Reading a nanobody's fit to a helicase domain

The starting design is a nanobody modelled against a helicase C-terminal domain-containing protein from Gammaproteobacteria, with its loops over an acidic helix and its framework beside a neighbouring loop. All structures and outcomes here are unverified predictions, not measurements.

Target sequence: MNLASQWTQDPAHVEIEVTVENQADIDQRVYMVSDDDKQRLLVNLLQQESFERVMVFGNRRDLVRKLDDVLKKAGVSVAMLSGDVPQNQRIKTLESFREGEIQVLVATDVAGRGIHIEDVSHVINYTLPEDPEDYVHRIGRTGRAGAKGVSISFVGEEDAFSLPEIERYINDKLPCVHPPEGML

Starting nanobody: QVQLQESGGGLVQAGGSLRLSCAASRSIDDNMAMNWYRQPPGMQRELVATILSSDSTLYADSVKGRFTISRDRARNTVYLQMNSLKPEDTGVYYCNALERNRDGDSSTRYWGQGTQVTVSS

Co-folded model of the target and the binder:
């Protein structure tokens, strides 16, 4: 079993160097929350000051667009990465995120591949990915030397299939706890 | 529209068991996920267990291994078998259905009126 050396973010050629063992350096929180309450939970979590630079992952482009719109209306500094965004716009968005002008980046797994992002404070899985490898790719964007990364997954009714597959893949359990009081 | 009626709540000593039932007014079909929620005294309602049309299930960690959600499709009824009950399980238990429309883009949520579960030491 190879051991991943570090989080190397080459936008064009990000290979999986993150192994099952690397997940141990990331605080993997799972909130059990109904699908209808996920939007409210997201908005409320992102109002907290500790959420400085956040990537939010959704499984589909229409969800990502909806979340971008919802978060903007809630006053969150957000932008989206989607396959239908022109490349010059994608570059501007990424630069703004790196510089801290944008707090939250919302993306699909496809749109997020090959982007050079490091040192995000949190990764949020709004929906668990169907492919367990994508879970590892998503959470690997948080965590750095001297600080443990944080990933937060929302697990609702639709995620019932995905959670066991992810647990099997990472060889670990992800206990579902209720969200913090007041967040719904 | 779906009407949900819970039953089977009551007073039980710690370590005991209860079985909650949730009768639906019509067929629980492939477009419907069925849920159990609970509201502990003075706290917000929380999702406890889910069963999908595929019979896949999801449990909150605090009840995993002690509670079992199941359904009887012929009776349009969902059950929550609660074993090894603790005082912390005390609360009002609600049945909930999430029904997706045929195009899959929207859903409707239905709530029962709740049944009280009290676990004494």
């Amino acid at each position: 079993m190879n051991l991943a050396s570090q989080w190397t973010q080459d936008p064009a050629h990000v290979e999986i160097e993150v192994t099952v063992e690397n997940q141990a350096d990331i605080d993997q929180r799972v909130y059990m929350v109904s699908d209808d309450d996920k939007q409210r939970l997201l908005v409320n979590l992102l109002q907290q000051e500790s959420f400085e630079r956040v990537m939010v992952f959704g499984n589909r482009r229409d969800l990502v667009r909806k979340l971008d719109d919802v978060l903007k209306k809630a006053g969150v500094s957000v932008a989206m990465l989607s396959g239908d965004v022109p490349q010059n716009q994608r570059i501007k968005t990424l630069e703004s995120f790196r510089e801290g002008e944008i707090q939250v980046l919302v993306a699909t797994d496809v749109a997020g591949r090959g982007i050079h992002i490091e040192d995000v404070s949190h990764v949020i899985n709004y929906t668990l990915p169907e492919d367990p490898e994508d879970y590892v790719h998503r959470i690997g964007r948080t965590g750095r030397a001297g600080a443990k990364g944080v990933s937060i997954s929302f697990v609702g009714e639709e995620d019932a299939f995905s959670l066991p597959e992810i647990e099997r893949y990472i060889n670990d359990k992800l206990p579902c706890v209720h969200p913090p009081e007041g967040m719904l | 529209q779906v009407q949900l009626q819970e039953s089977g709540g009551g007073l039980v000593q710690a370590g005991g068991s209860l079985r909650l039932s949730c009768a639906a007014s019509r067929s629980i079909d492939d477009n419907m996920a069925m849920n159990w929620y609970r509201q502990p005294p003075g706290m917000q309602r929380e999702l406890v267990a889910t069963i999908l049309s595929s019979d896949s299930t999801l449990y909150a960690d605090s009840v995993k291994g002690r509670f079992t959600i199941s359904r009887d499709r012929a009776r349009n009824t969902v059950y929550l078998q609660m074993n090894s009950l603790k005082p912390e399980d005390t609360g009002v238990y609600y049945c909930n259905a999430l029904e997706r429309n045929r195009d899959g883009d929207s859903s409707t949520r239905y709530w029962g009126q709740g049944t009280q579960v009290t676990v004494s030491s």

Numbering runs sequentially along each chain, without an antibody scheme. Binder residues from all three CDR loops gather around target Glu157, while framework Glu46, Leu47 and Asp61 meet the target between Pro175 and His178. Each step mutates the current lead, initially this design.

Does p.Asn35Glu + p.Leu52Tyr + p.Thr57Ile + p.Ser107Thr match, exceed or fall short of the start? Asn35 lies against target Glu157 and Leu52 against Ala160, while Thr57 and Ser107 graze target Ala160 and Asp36. Predicted binding falls far short, with no reliable pose. Glu35 may repel target Glu157, though no mutation is tested alone.

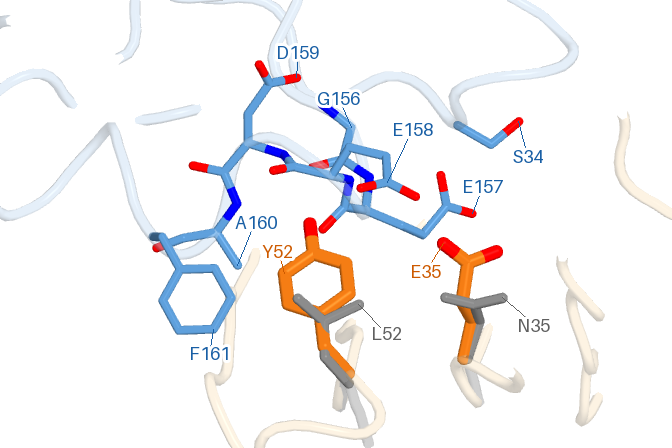
p.Leu52Tyr and p.Asn35Glu on the earlier pose near target Glu157 and Ala160, with old side chains gray, new ones orange and target residues blue. Only one of the repeated predictions is pictured each time, with dashes for its possible hydrogen bonds; some don't hold up in repeat predictions, and the text doesn't count them.

With p.Leu58Lys + p.Ser107Pro, would the binder hold more firmly? Leu58, in CDR2, rests on target Met32 and Val155, and Ser107 skims target Asp36. No, the predicted hold is weaker and the pose uncertain. Lysine probably suits this greasy patch poorly, and proline may distort CDR3.

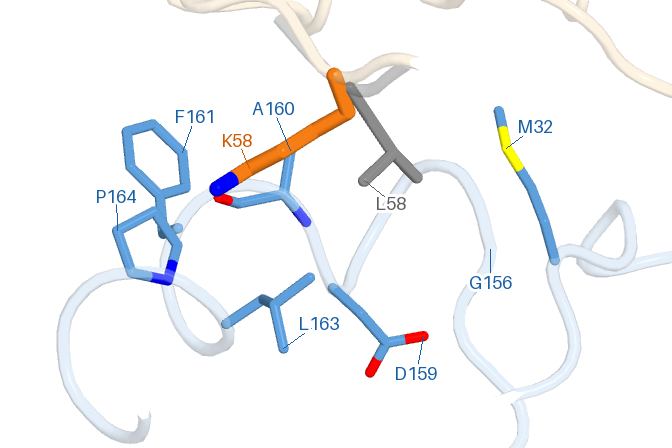
p.Leu58Lys on the earlier pose near target Met32 and Leu163.

Does p.Thr50Ile + p.Leu58Asp make the association less stable? Thr50 meets target Glu157, and Leu58 covers target Met32 and Val155. Yes, predicted stability drops, and no dependable pose emerges. Burying either kind of charge at position 58 may be costly.

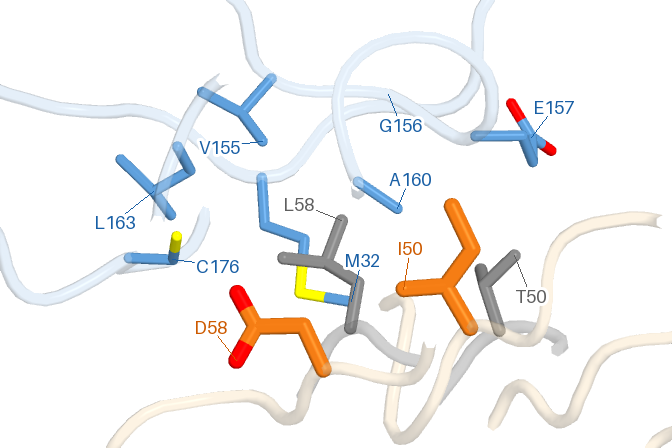
p.Leu58Asp and p.Thr50Ile on the earlier pose near target Met32, Val155 and Glu157.

Which way, if any, does p.Leu58Ile + p.Leu98Phe move binding? Leu58 occupies that same patch, and Leu98, in CDR3, touches target Glu157. Predicted binding moves sharply upward, making this the current lead. Ile58 settles on target Ala160 and Leu163, Phe98 spans target Glu157, Glu158 and Phe161, and binder Ser62 gains a hydrogen bond to target His178. Better nonpolar packing along the helix is the likely reason, though the credit cannot be divided.

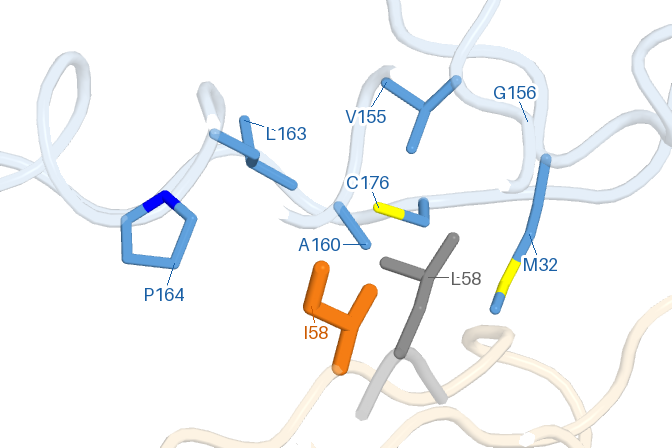
p.Leu58Ile near target Met32, Ala160 and Leu163.

Does p.Asn31Glu + p.Ala33Leu + p.Ile58Leu + p.Arg100Phe favour binding or disfavour it? Ala33 and Arg100 now lean on target Phe161, which Asn31 brushes, and Ile58 contacts target Ala160 and Leu163. The model strongly disfavours it and finds no secure pose. Leu33 may crowd target Phe161, and Phe100 removes a positive charge from an acidic neighbourhood.

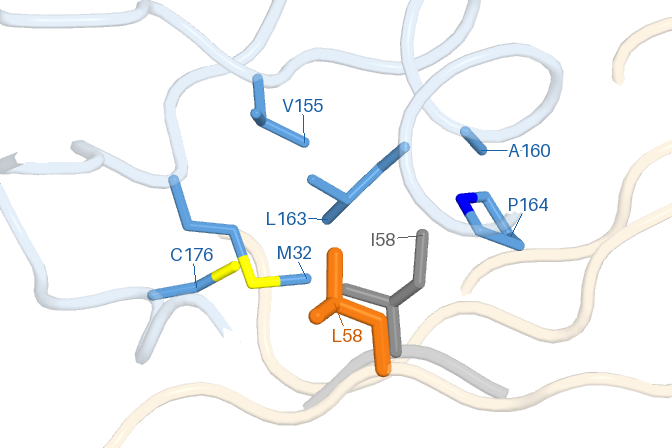
p.Ile58Leu on the earlier pose near target Ala160 and Leu163.

Is p.Ala33Phe + p.Tyr59Phe + p.Gly104Lys + p.Arg109Met worth making? Ala33 abuts target Phe161, and Arg109 forms salt bridges with target Asp35, Asp36 and Glu157. Tyr59 grazes target Met32 and Cys176, and Gly104 target Arg60. Probably not, since predicted binding falls steeply and the pose is unresolved. Bulk at position 33 is again a suspect, alongside the loss of arginine's charge.

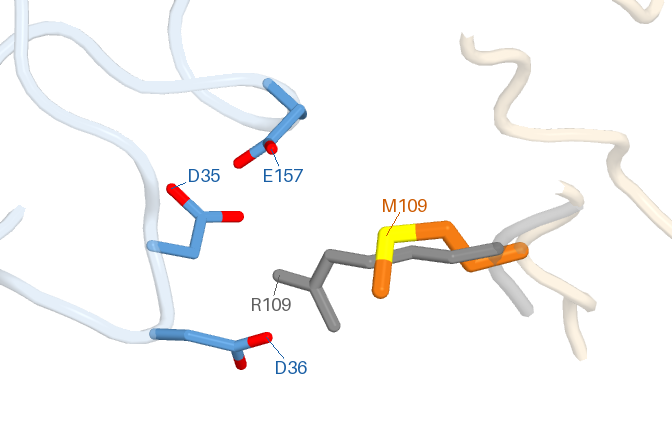
p.Arg109Met on the earlier pose near target Asp35, Asp36 and Glu157.

How does p.Asn35Ser + p.Arg100Gln measure up to the current lead? Asn35 only brushes target Glu157, while Arg100 lies against target Phe161. It falls well short in predicted binding. Ser35 makes no lasting contact, and Gln100 just skims target Glu158 and Phe161. Binder Ser62 loses its hydrogen bond to target His178, although the Leu47 backbone gains one. Arginine's reach and charge probably matter here.

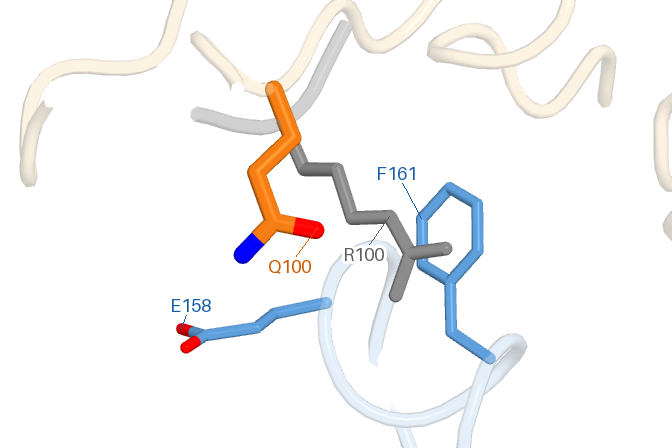
p.Arg100Gln near target Glu158 and Phe161.

Would p.Ile58Asp + p.Asn96Asp tighten the grip? Ile58 sits on target Ala160 and Leu163, and Asn96 is at the fringe of target Glu157. No, the predicted grip is much looser, without a trustworthy pose. Both carboxylates look ill placed, one among nonpolar residues and the other near an acid.

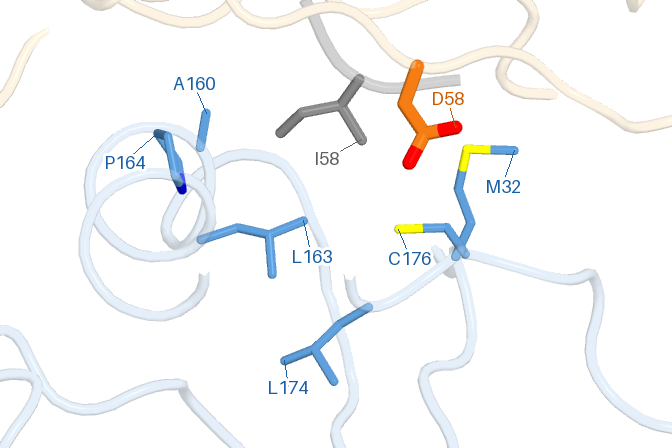
p.Ile58Asp near target Met32, Ala160 and Leu163.

Does p.Asn31Asp + p.Met32Tyr + p.Phe98Tyr + p.Arg109His destabilise the complex? Binder Asn31 and Met32 graze target Phe161, Phe98 covers target Glu157, Glu158 and Phe161, and Arg109 pairs with target Asp35, Asp36 and Glu157. No, predicted stability rises, and this becomes the current lead.

Tyr98 keeps the ring's contacts and adds a hydrogen bond to target Glu158, with which binder Arg100 gains a salt bridge. These polar links may explain the gain, since Asp31 and Tyr32 remain peripheral. His109 simply rests on target Glu157, so the old salt bridges there appear dispensable.

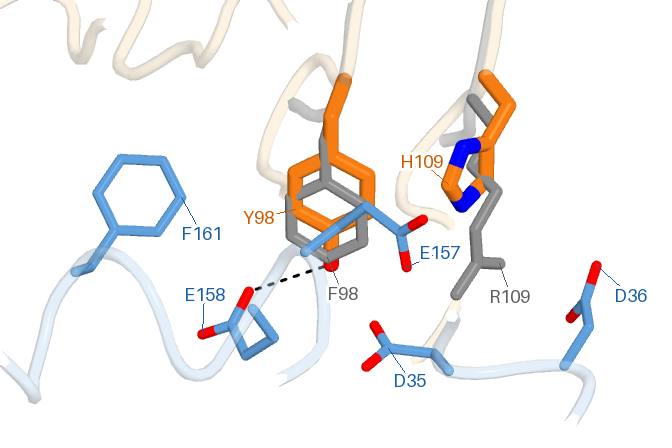
p.Phe98Tyr and p.Arg109His near target Asp36, Glu157, Glu158 and Phe161.

In what direction does p.Tyr32Met + p.Thr50Val + p.Leu52Thr + p.Asp105Gly shift binding? Tyr32 and Thr50 lightly touch target Phe161 and Ala160 respectively, Leu52 contacts both, and Asp105 sits near the like charge of target Asp62. Predicted binding stays about level, so the lead is unchanged. Val50 presses on target Ala160, Thr52 keeps leucine's partners, and Gly105 removes the repulsion, but Tyr98 loses its packing against target Phe161. Gains and losses may cancel.

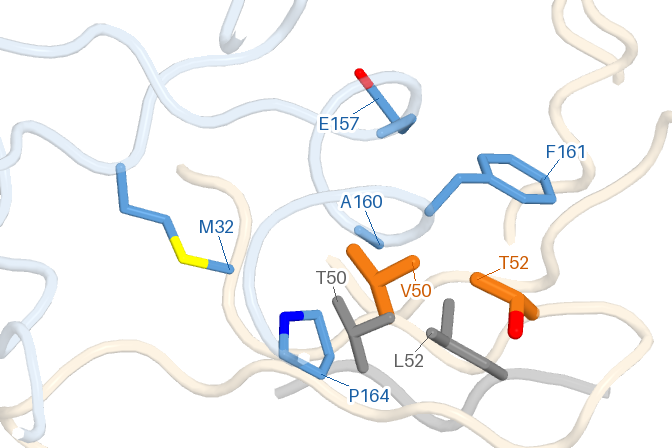
p.Leu52Thr and p.Thr50Val near target Ala160 and Phe161.

Is binding helped or hindered by p.Asp30Ile + p.Asp31Asn + p.Ser56Asp + p.Tyr59Ile? Asp30 has no steady partner, Asp31 skims target Phe161, Ser56 rests on target Pro164, and Tyr59 grazes target Met32 and Cys176. It is predicted to be helped, and these mutations join the current lead. Asp56 keeps the proline contact and adds a salt bridge to target Arg168, the likeliest cause because the other new residues touch only lightly. Removing acids from CDR1 may also suit this acidic surface.

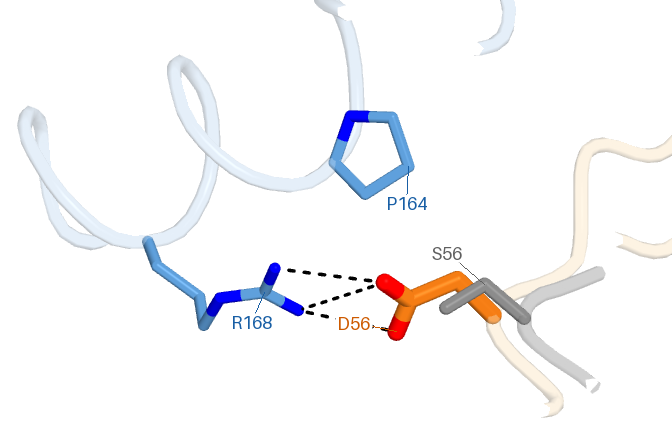
p.Ser56Asp near target Pro164 and Arg168.

Would p.Ala33Val + p.Tyr98Asn + p.Asp103Gln + p.Gly104Trp pay off? Ala33 and Tyr98 both meet target Phe161, and Tyr98 also touches target Glu157 and hydrogen-bonds to Glu158. Asp103 has no regular contact, and Gly104 brushes target Arg60. Probably not, as predicted binding plunges and no pose is convincing. Losing the central aromatic ring while enlarging position 33 plausibly spoils the fit.

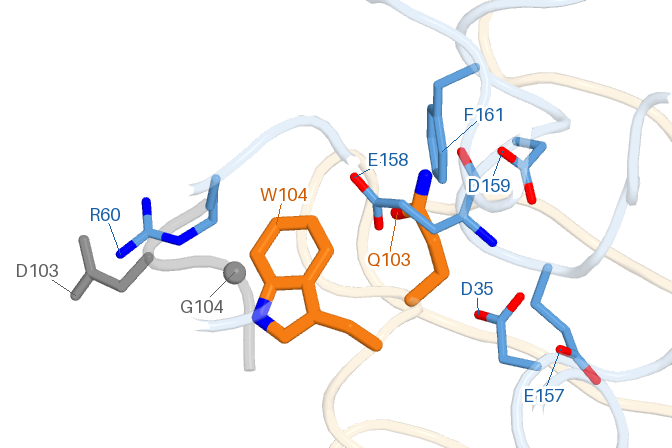
p.Asp103Gln and p.Gly104Trp on the earlier pose, with target Arg60, Glu158 and Phe161.

Does p.Leu52Met + p.Asp56Trp keep, beat or trail the current lead's binding? Leu52 lies on target Ala160 and Phe161, and Asp56 touches target Pro164 and pairs with Arg168. It trails far behind in the prediction. Met52 keeps the same partners, while Trp56 lies against target Pro164 and Glu167 without the salt bridge. Binder Arg102 also loses its bridge to target Glu130. Extra surface apparently cannot replace these charge pairs.

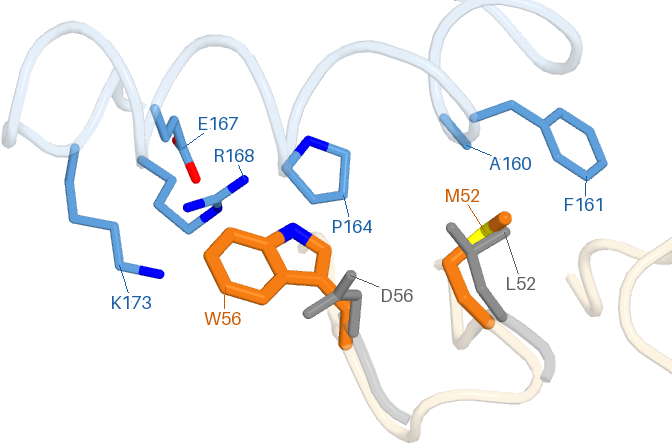
p.Asp56Trp and p.Leu52Met near target Phe161, Pro164, Glu167 and Arg168.

Would the binder cling more tightly with p.Asn31Met + p.Ala33Ile + p.Ile59Met + p.Arg100Ile? Asn31 and Ile59 are marginal contacts, Ala33 abuts target Phe161, and Arg100 lies along that ring while bridging target Glu130 and Glu158. No, it is predicted to cling far less tightly, with no settled pose. Isoleucine cannot supply arginine's salt bridges, and it may overfill position 33.

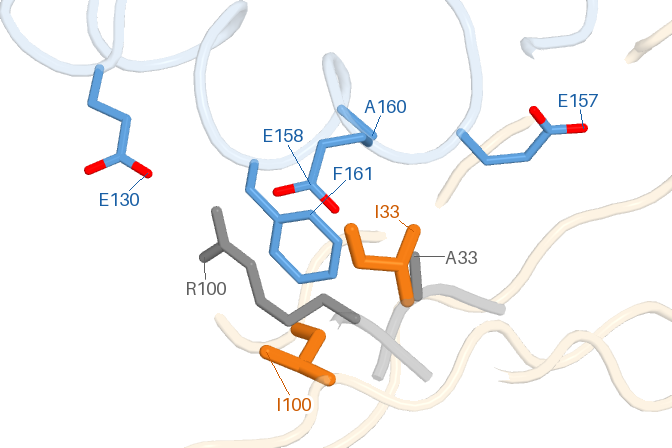
p.Arg100Ile and p.Ala33Ile on the earlier pose near target Glu130, Glu158 and Phe161.

Does p.Leu52Asn + p.Asp56Ser + p.Asp103Asn + p.Gly104Tyr weaken the association? Leu52 covers target Ala160 and Phe161, Asp56 pairs with target Arg168, Asp103 is unengaged, and Gly104 skims target Arg60. Yes, the predicted association is weaker. Asn52 adds a hydrogen bond to the backbone of target Ala160, and Tyr104 leans on target Arg60 and hydrogen-bonds to Glu130. Ser56 gives up the salt bridge, however, which may outweigh these additions.

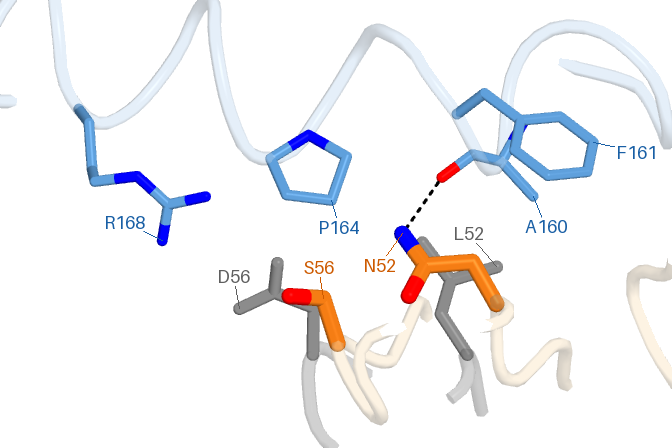
p.Leu52Asn and p.Asp56Ser near target Ala160, Pro164 and Arg168.

Where does p.Ile30Phe + p.Asp56Gly + p.Ile58Phe + p.Asp103Pro send binding? Ile30 grazes target Phe161, Asp56 meets target Pro164 and Arg168, Ile58 fits against target Ala160 and Leu163, and Asp103 has no steady contact. Predicted binding goes steeply downward, leaving no credible pose. Glycine removes the charge pair, and phenylalanine may be too large for position 58.

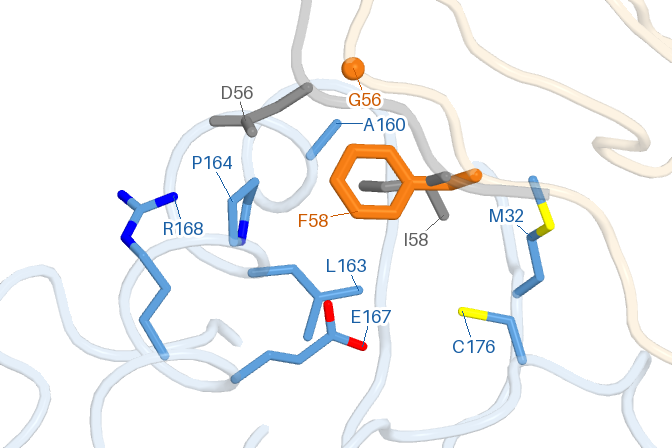
p.Ile58Phe and p.Asp56Gly on the earlier pose near target Leu163, Pro164 and Arg168.

The best design is therefore the lead that acquired Asp56, with a confidently modelled interface and far better predicted binding than the start. Its net changes are p.Asp30Ile + p.Met32Tyr + p.Ser56Asp + p.Leu58Ile + p.Tyr59Ile + p.Leu98Tyr + p.Arg109His.

Final nanobody: QVQLQESGGGLVQAGGSLRLSCAASRSIDINYAMNWYRQPPGMQRELVATILSSDDTIIADSVKGRFTISRDRARNTVYLQMNSLKPEDTGVYYCNAYERNRDGDSSTHYWGQGTQVTVSS

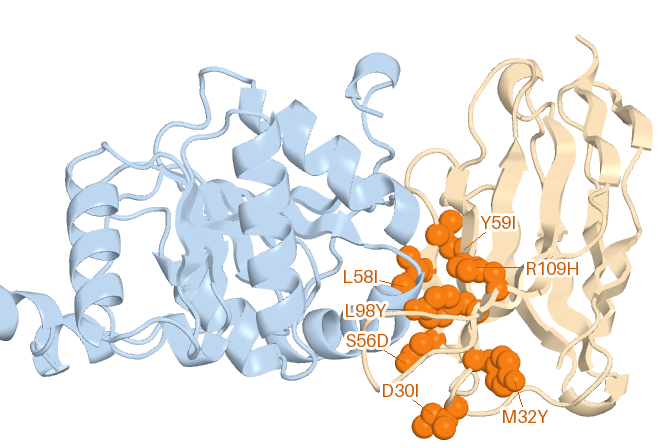
The final complex, with the target pale blue, the binder pale orange and side chains that differ from the start as orange spheres.

What does this target want? Because mutations always come in groups, each preference is an inference. The predictions favour nonpolar contact with target Ala160, Phe161 and Leu163, through a small Ala33, a mid-sized residue at 52 and isoleucine at 58. They favour an aromatic at binder position 98, preferably tyrosine, whose hydroxyl can reach target Glu158. Around that core they favour matched charges, with binder Arg100 and Arg102 facing target Glu130, Arg100 also meeting Glu158, and binder Asp56 facing target Arg168. Framework Glu46, Leu47 and Asp61, never mutated, hold the target from Pro175 to His178, while binder Tyr37 and His109 meet target Glu157.

The predictions discourage enlarging binder position 33, placing charge or a ring at 58, adding acids beside target Glu157, and giving up Asp56, Arg100 or the aromatic at 98.